Nanobody design against a DnaA C-terminal domain-containing protein

An asparagine sits in a loop just beyond a helix of the target, a bacterial protein containing a chromosomal replication initiator DnaA C-terminal domain. The site spans that loop, the helix and a second helix near the C-terminus. All structures and outcomes here are computed, and none comes from an assay.

Target sequence: MPDHIHKEIPQQRSLGKSVEPEKVLEKAAGILNCDLDDIRHLRRISRSTKDDRDLLVYLIWKTCMLPNKGTGRLFGMTYSAVSHILSSMRTRMQKEYDLRAKYKHIYSLCKM

Starting nanobody: QVQLQESGGGLVQAGGSLRLSCVASGRISSSSTMVWFRQAPGKERKFVAAIKRTRSNSAESVKGRFTISRDNAKNTVHLQMNSLKPEDTAVYYCHSLDFRTLAAYWGKGTQVTVSS

Predicted complex (target, then binder):
Amino acid sequence: MPDHIHKEIPQQRSLGKSVEPEKVLEKAAGILNCDLDDIRHLRRISRSTKDDRDLLVYLIWKTCMLPNKGTGRLFGMTYSAVSHILSSMRTRMQKEYDLRAKYKHIYSLCKM
Amino acid sequence: QVQLQESGGGLVQAGGSLRLSCVASGRISSSSTMVWFRQAPGKERKFVAAIKRTRSNSAESVKGRFTISRDNAKNTVHLQMNSLKPEDTAVYYCHSLDFRTLAAYWGKGTQVTVSS
């Protein structure tokens, strides 16, 4: 298996600015019009909400450099659930143009 | 090809209200997300509120004060801004995005100035 989902975080020099994952998540969810309370508190969510959740999990992991456990805290899910989502999303990002484009657009708006 | 035009900006005293409108010149899918952003002088453009179909969401700093709404028959989105504060002063931009087609459009912005 060439890919793995785990606690690996990109190396960064000490010149980086502080990253506030909760603020990034709130902005991204707002743009997606995704209800974070539903994601965090309901065990059953719609397919479209699940897809947006998975995109948000991937965004937070990639841009905020959180380990999977920290990412899980933000979404009210286990480390293993995060690992599963990230493994699936990494594959989908490589193969699905529309998902990649959606991610890049959300990322661009979050940087603003 | 779609053009977005904001209107309704202006000068208002703190505590006052304004209603911004954003009119699309062409067809916008009812499933598109309509978003308001704002940009204060010397600062980055920031998210204000978004609406898709009937569901809306807003930034924490404006929650309870600003309401986004949409009139699909008129291709118009509105931002009702109440209890305005000087820190709400900015150019407000309308943005339309259809995540299915990736069609995206920006308006030219409308100035909102809130005096103390």

Numbering is sequential along each chain and follows no antibody scheme. The binder's CDR2 meets the target's loop asparagine, N33, while CDR3 lies against the helix carrying target H105. Framework residues F37, R45, F47 and W106 add nearby packing. Each round makes replacements in the best binder so far, called the parent.

After A50L in CDR2, the binder is predicted to hold the target more loosely than the parent does. Alanine only grazes target G30 and I31, and with leucine no reliable pose emerges, perhaps for lack of room. The parent stays.

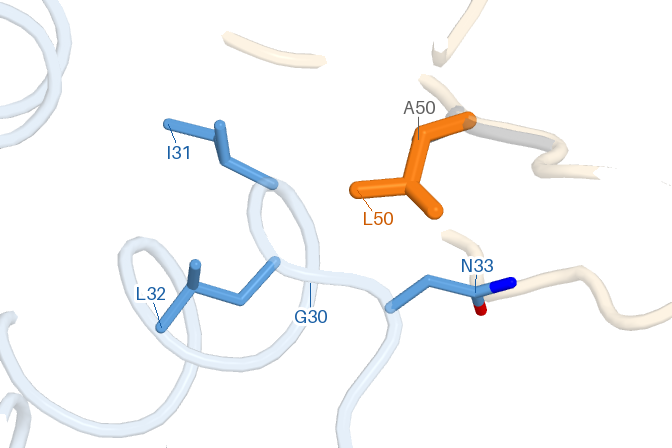
A50L overlaid on the parent's pose near target G30, I31 and N33, with the old side chain gray, the new one orange and target residues blue. Here and below, any dashes link polar atoms that lie close in one sampled model; the text goes by what most predictions agree on, which may be fewer bonds.

The predicted effect of R55Y, also in CDR2, is weaker binding. Arginine packs against target N33, hydrogen-bonds to it through the backbone and forms a salt bridge with target D35. Tyrosine yields no dependable pose, so the cause is unclear, and it is dropped.

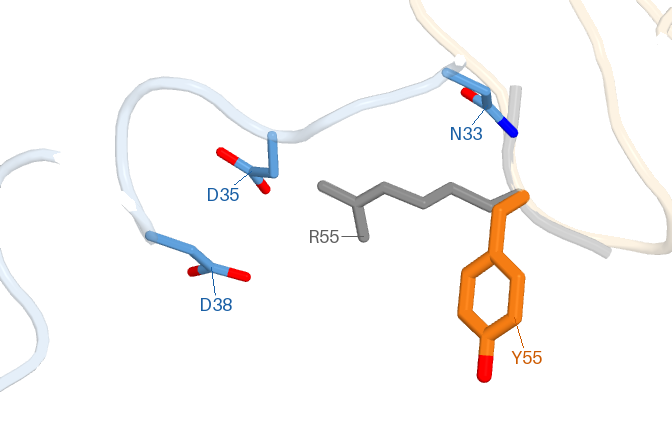
R55Y beside target N33, D35 and D38.

With A50S, the nanobody is a far tighter predicted binder. Serine adds hydrogen bonds to target N33 and the backbone of G30. Its hydroxyl probably succeeds by reaching polar partners while taking up little extra space. This design becomes the parent.

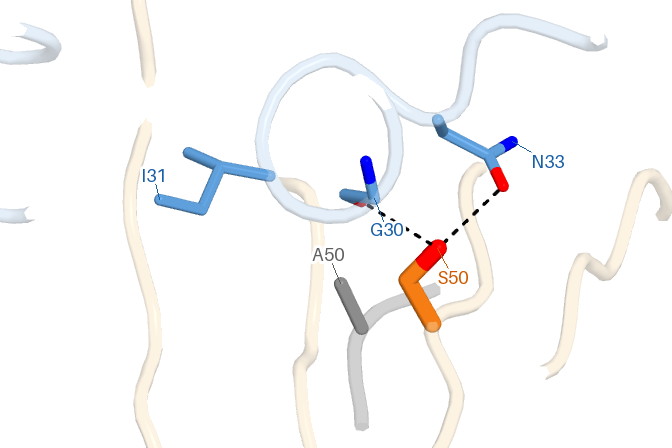
A50S beside target G30, I31 and N33.

After R55N+S56A in CDR2, the modelled hold is tighter. N55 keeps the backbone hydrogen bond to target N33 but gives up arginine's packing and salt bridges with target D35 and D38, which thus appear dispensable. Position 56 skims N33 before and after, and binder R45 gains a backbone hydrogen bond with target M112. Neither replacement can be credited alone, and both carry forward.

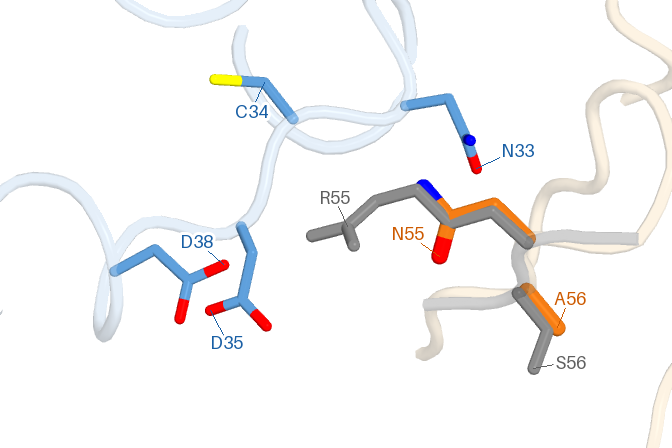
R55N+S56A near target N33, D35 and D38.

K52G+L102I greatly reduces predicted binding. In CDR2, glycine loses lysine's packing on target N33. In CDR3, I102 keeps target A101 and adds target D98, while binder R45 loses its bond to M112. Stripping the side chain from 52 is a plausible cause, though it is not isolated. The parent stays.

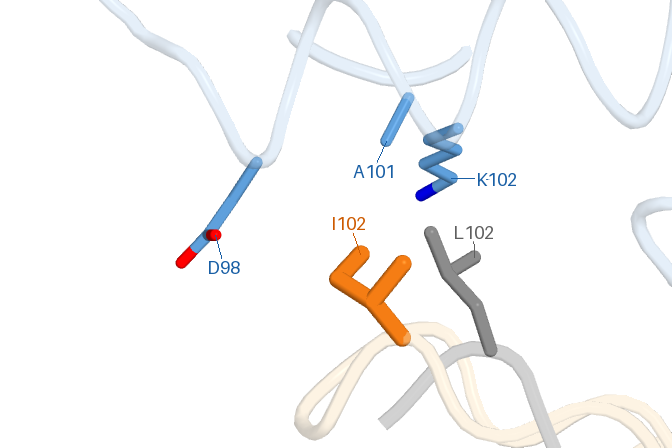
L102I near target D98, A101 and K102.

L97I in CDR3 gives a tighter predicted binder. Both isomers pack on target H105, but now binder H95 hydrogen-bonds to that histidine and binder F99 packs against it. The earlier branching of isoleucine may seat its neighbors better. It is kept.

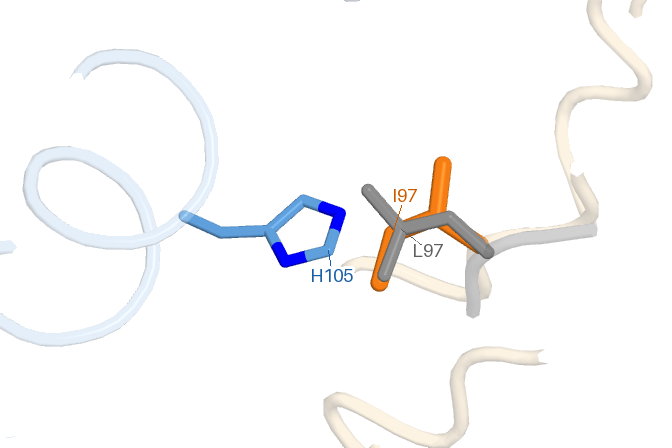
L97I against target H105.

After A104E in CDR3, the computed hold is looser. Glutamate packs on target H105, which alanine only brushes. The added contact does not explain the loss, and A104 stays.

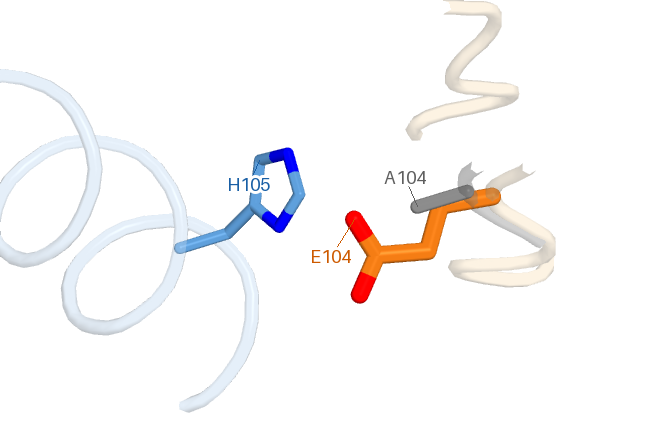
A104E against target H105.

A56D+L102F leaves predicted binding about the same. Position 56 remains at the fringe of target N33, while F102 extends its packing from target A101 to D98 and K102. Binder N57 gains a hydrogen bond to the backbone of target C34, and binder F99 loses target I31. These changes may offset one another, and neither replacement is kept.

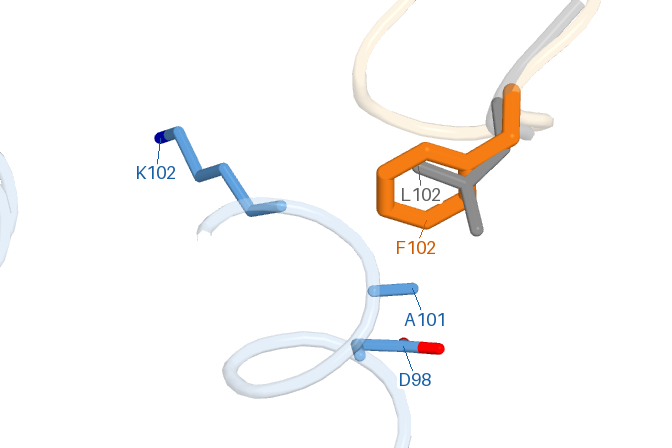
L102F near target D98, A101 and K102.

N57Y+A59I in CDR2 gives a looser predicted binder. Tyrosine trades a hydrogen bond to target N33 for packing on G30, and position 59 still hardly reaches target E26. Binder E60 loses its backbone hydrogen bond to E26, while binder H95 gains packing on target L109. The new packing seems not to repay the lost bonds, and the parent stays.

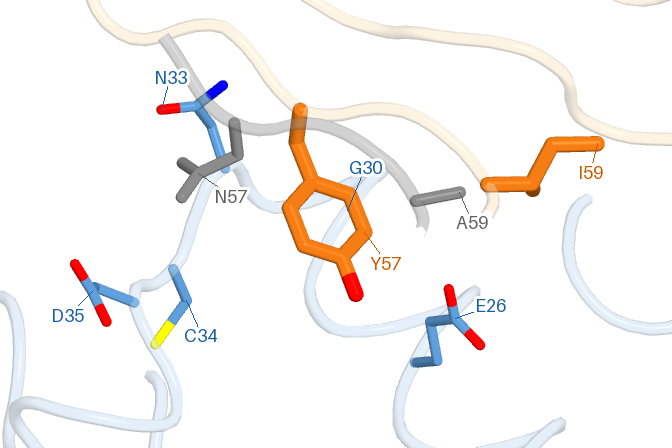
N57Y+A59I near target E26, G30 and N33.

After S50T+I97T, the modelled hold is looser. T50 keeps both of serine's hydrogen bonds and adds packing on target G30 and N33. T97 hydrogen-bonds to target H105 instead of packing on it, and binder H95 loses its own bond there. Binder F47 and H95 gain packing on target E26 and L109, respectively. Crowding at 50 or lost nonpolar surface at 97 could be responsible, and both replacements are dropped.

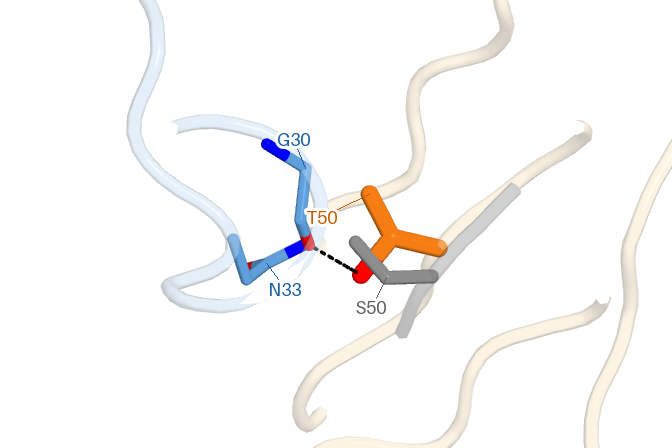
S50T beside target G30 and N33.

N57M+L102M improves predicted binding. M57 exchanges the hydrogen bond to target N33 for packing along N33, C34 and D35. M102 reaches beyond target A101 to K102 and H105. Flexible nonpolar chains may follow these surfaces well, though their separate contributions are unknown. Both enter the parent.

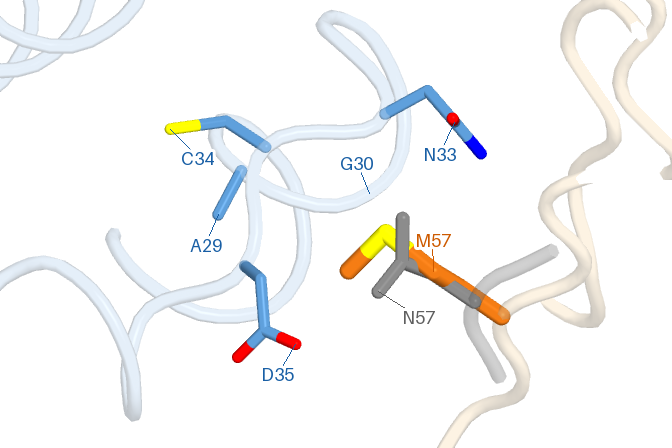
N57M along target N33, C34 and D35.

With K52P+H95Y, the nanobody is a far looser predicted binder. P52 still packs on target N33, and Y95 in CDR3 keeps the hydrogen bond to target H105 while adding packing on L109. Elsewhere, binder N55 loses a hydrogen bond to N33, E60 its bond to target E26, and F99 its packing on H105. Proline's rigidity or tyrosine's bulk may shift the whole fit. The parent stays.

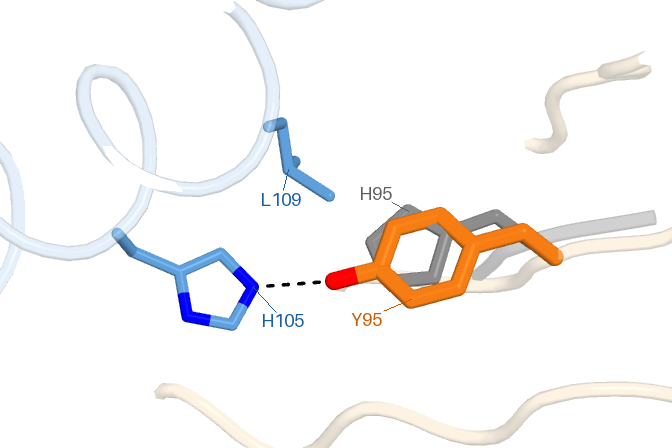
H95Y beside target H105 and L109.

After N55Q+A104D, the predicted hold is about as tight as the parent's. Q55 adds packing on target N33 and a hydrogen bond to its backbone, while D104 packs on target H105, which alanine scarcely meets. The extra contacts bring no net gain, and neither replacement is kept.

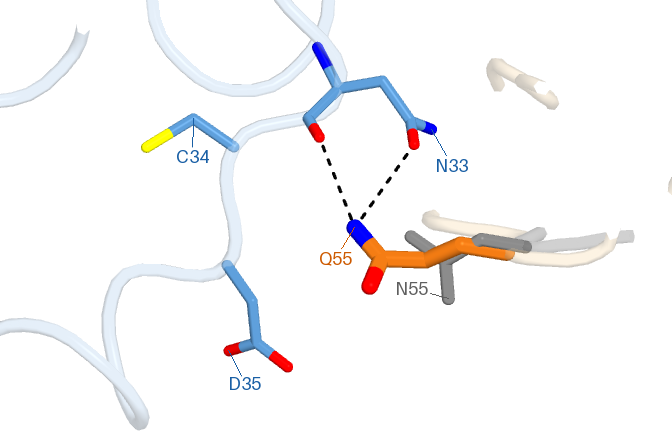
N55Q near target N33, C34 and D35.

I97G reduces predicted binding. Glycine nearly loses touch with target H105, binder F99 loses target I31, and binder M102 loses target K102. A new backbone hydrogen bond from binder S50 to N33 and packing of H95 on target L109 do not compensate. Isoleucine probably helps support CDR3, and it stays.

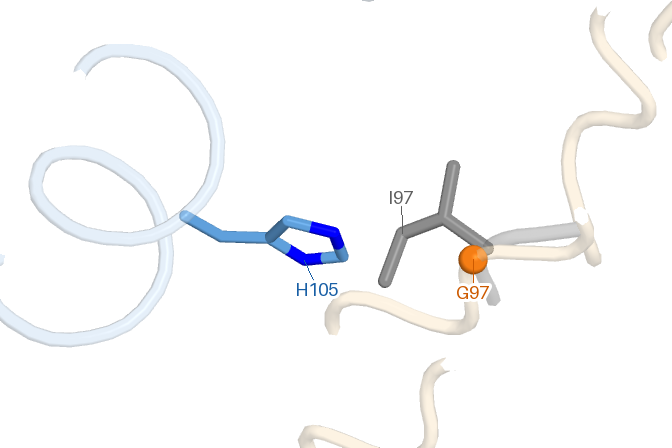
I97G beside target H105.

S50Y+A59N gives a far looser predicted binder. In the parent, S50 bonds to target G30 and N33, and A59 only grazes target E26. The variant has no trustworthy pose. Crowding at 50 would fit the leucine result, although N59 may contribute. The parent stays.

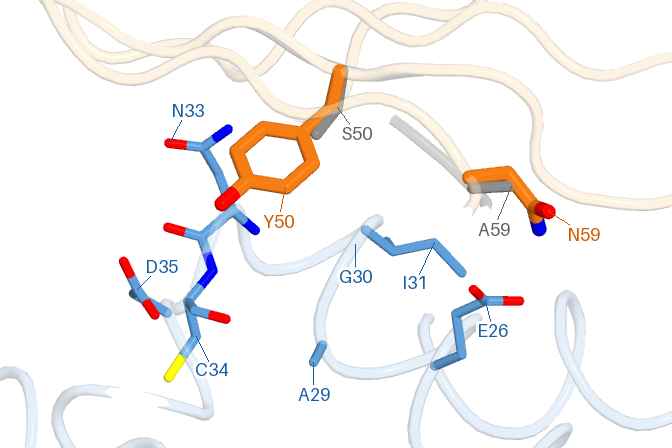
S50Y+A59N overlaid on the parent's pose near target E26, G30 and N33.

After K52Q+I97D, the computed hold is far looser. The parent's K52 packs on target N33 and its I97 on target H105, but the variant finds no convincing pose. A charge in place of nonpolar packing at 97 may be costly, though Q52 cannot be cleared. Both are dropped.

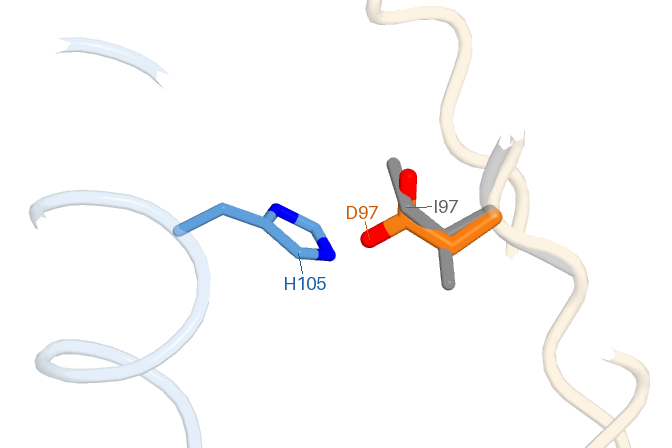
I97D overlaid on the parent's pose beside target H105.

M57L leaves predicted binding about the same. Leucine packs on target N33, C34 and D35 as methionine does, suggesting that either aliphatic chain suits this surface. M57 stays.

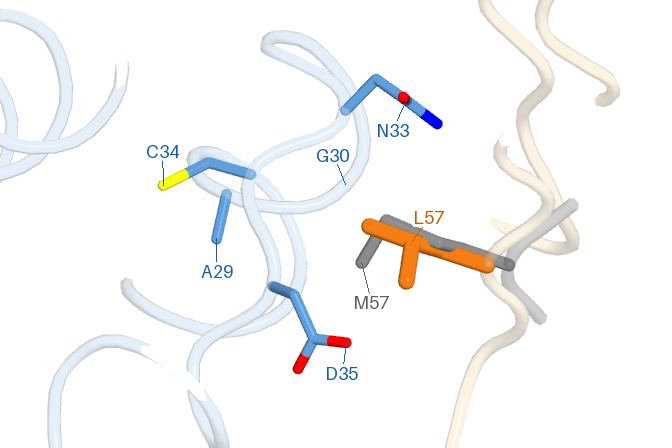
M57L along target N33, C34 and D35.

The best design is the one formed in round 11, carrying A50S+R55N+S56A+N57M+L97I+L102M. It is predicted to bind far better than the start, and its interface is modelled with confidence.

Final nanobody: QVQLQESGGGLVQAGGSLRLSCVASGRISSSSTMVWFRQAPGKERKFVASIKRTNAMSAESVKGRFTISRDNAKNTVHLQMNSLKPEDTAVYYCHSIDFRTMAAYWGKGTQVTVSS

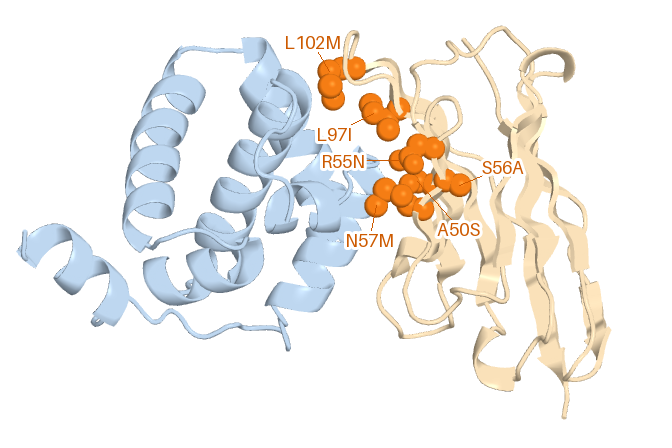
The final complex, with the target pale blue, the binder pale orange and side chains that differ from the start as orange spheres.

Around target G30 and N33, the predictions favor a small hydrogen-bonding side chain at binder position 50, with serine giving the largest isolated gain. Every variant with a larger residue there fares worse. They also favor an amide at 55, which needs no salt bridge, and methionine or leucine at 57. K52 is worth retaining, although its unfavorable replacements all come paired with another change.

Around target H105, the predictions favor isoleucine at binder position 97, the hydrogen bond from H95, and nonpolar packing from F99 and M102. F99, never varied, spans both target helices, while framework F37, R45, F47, E60 and W106 complete the interface. The choices to avoid are tyrosine at 55, glutamate at 104, glycine at 97 and probably polar residues there too. Added contacts alone are a poor guide to predicted binding on this target.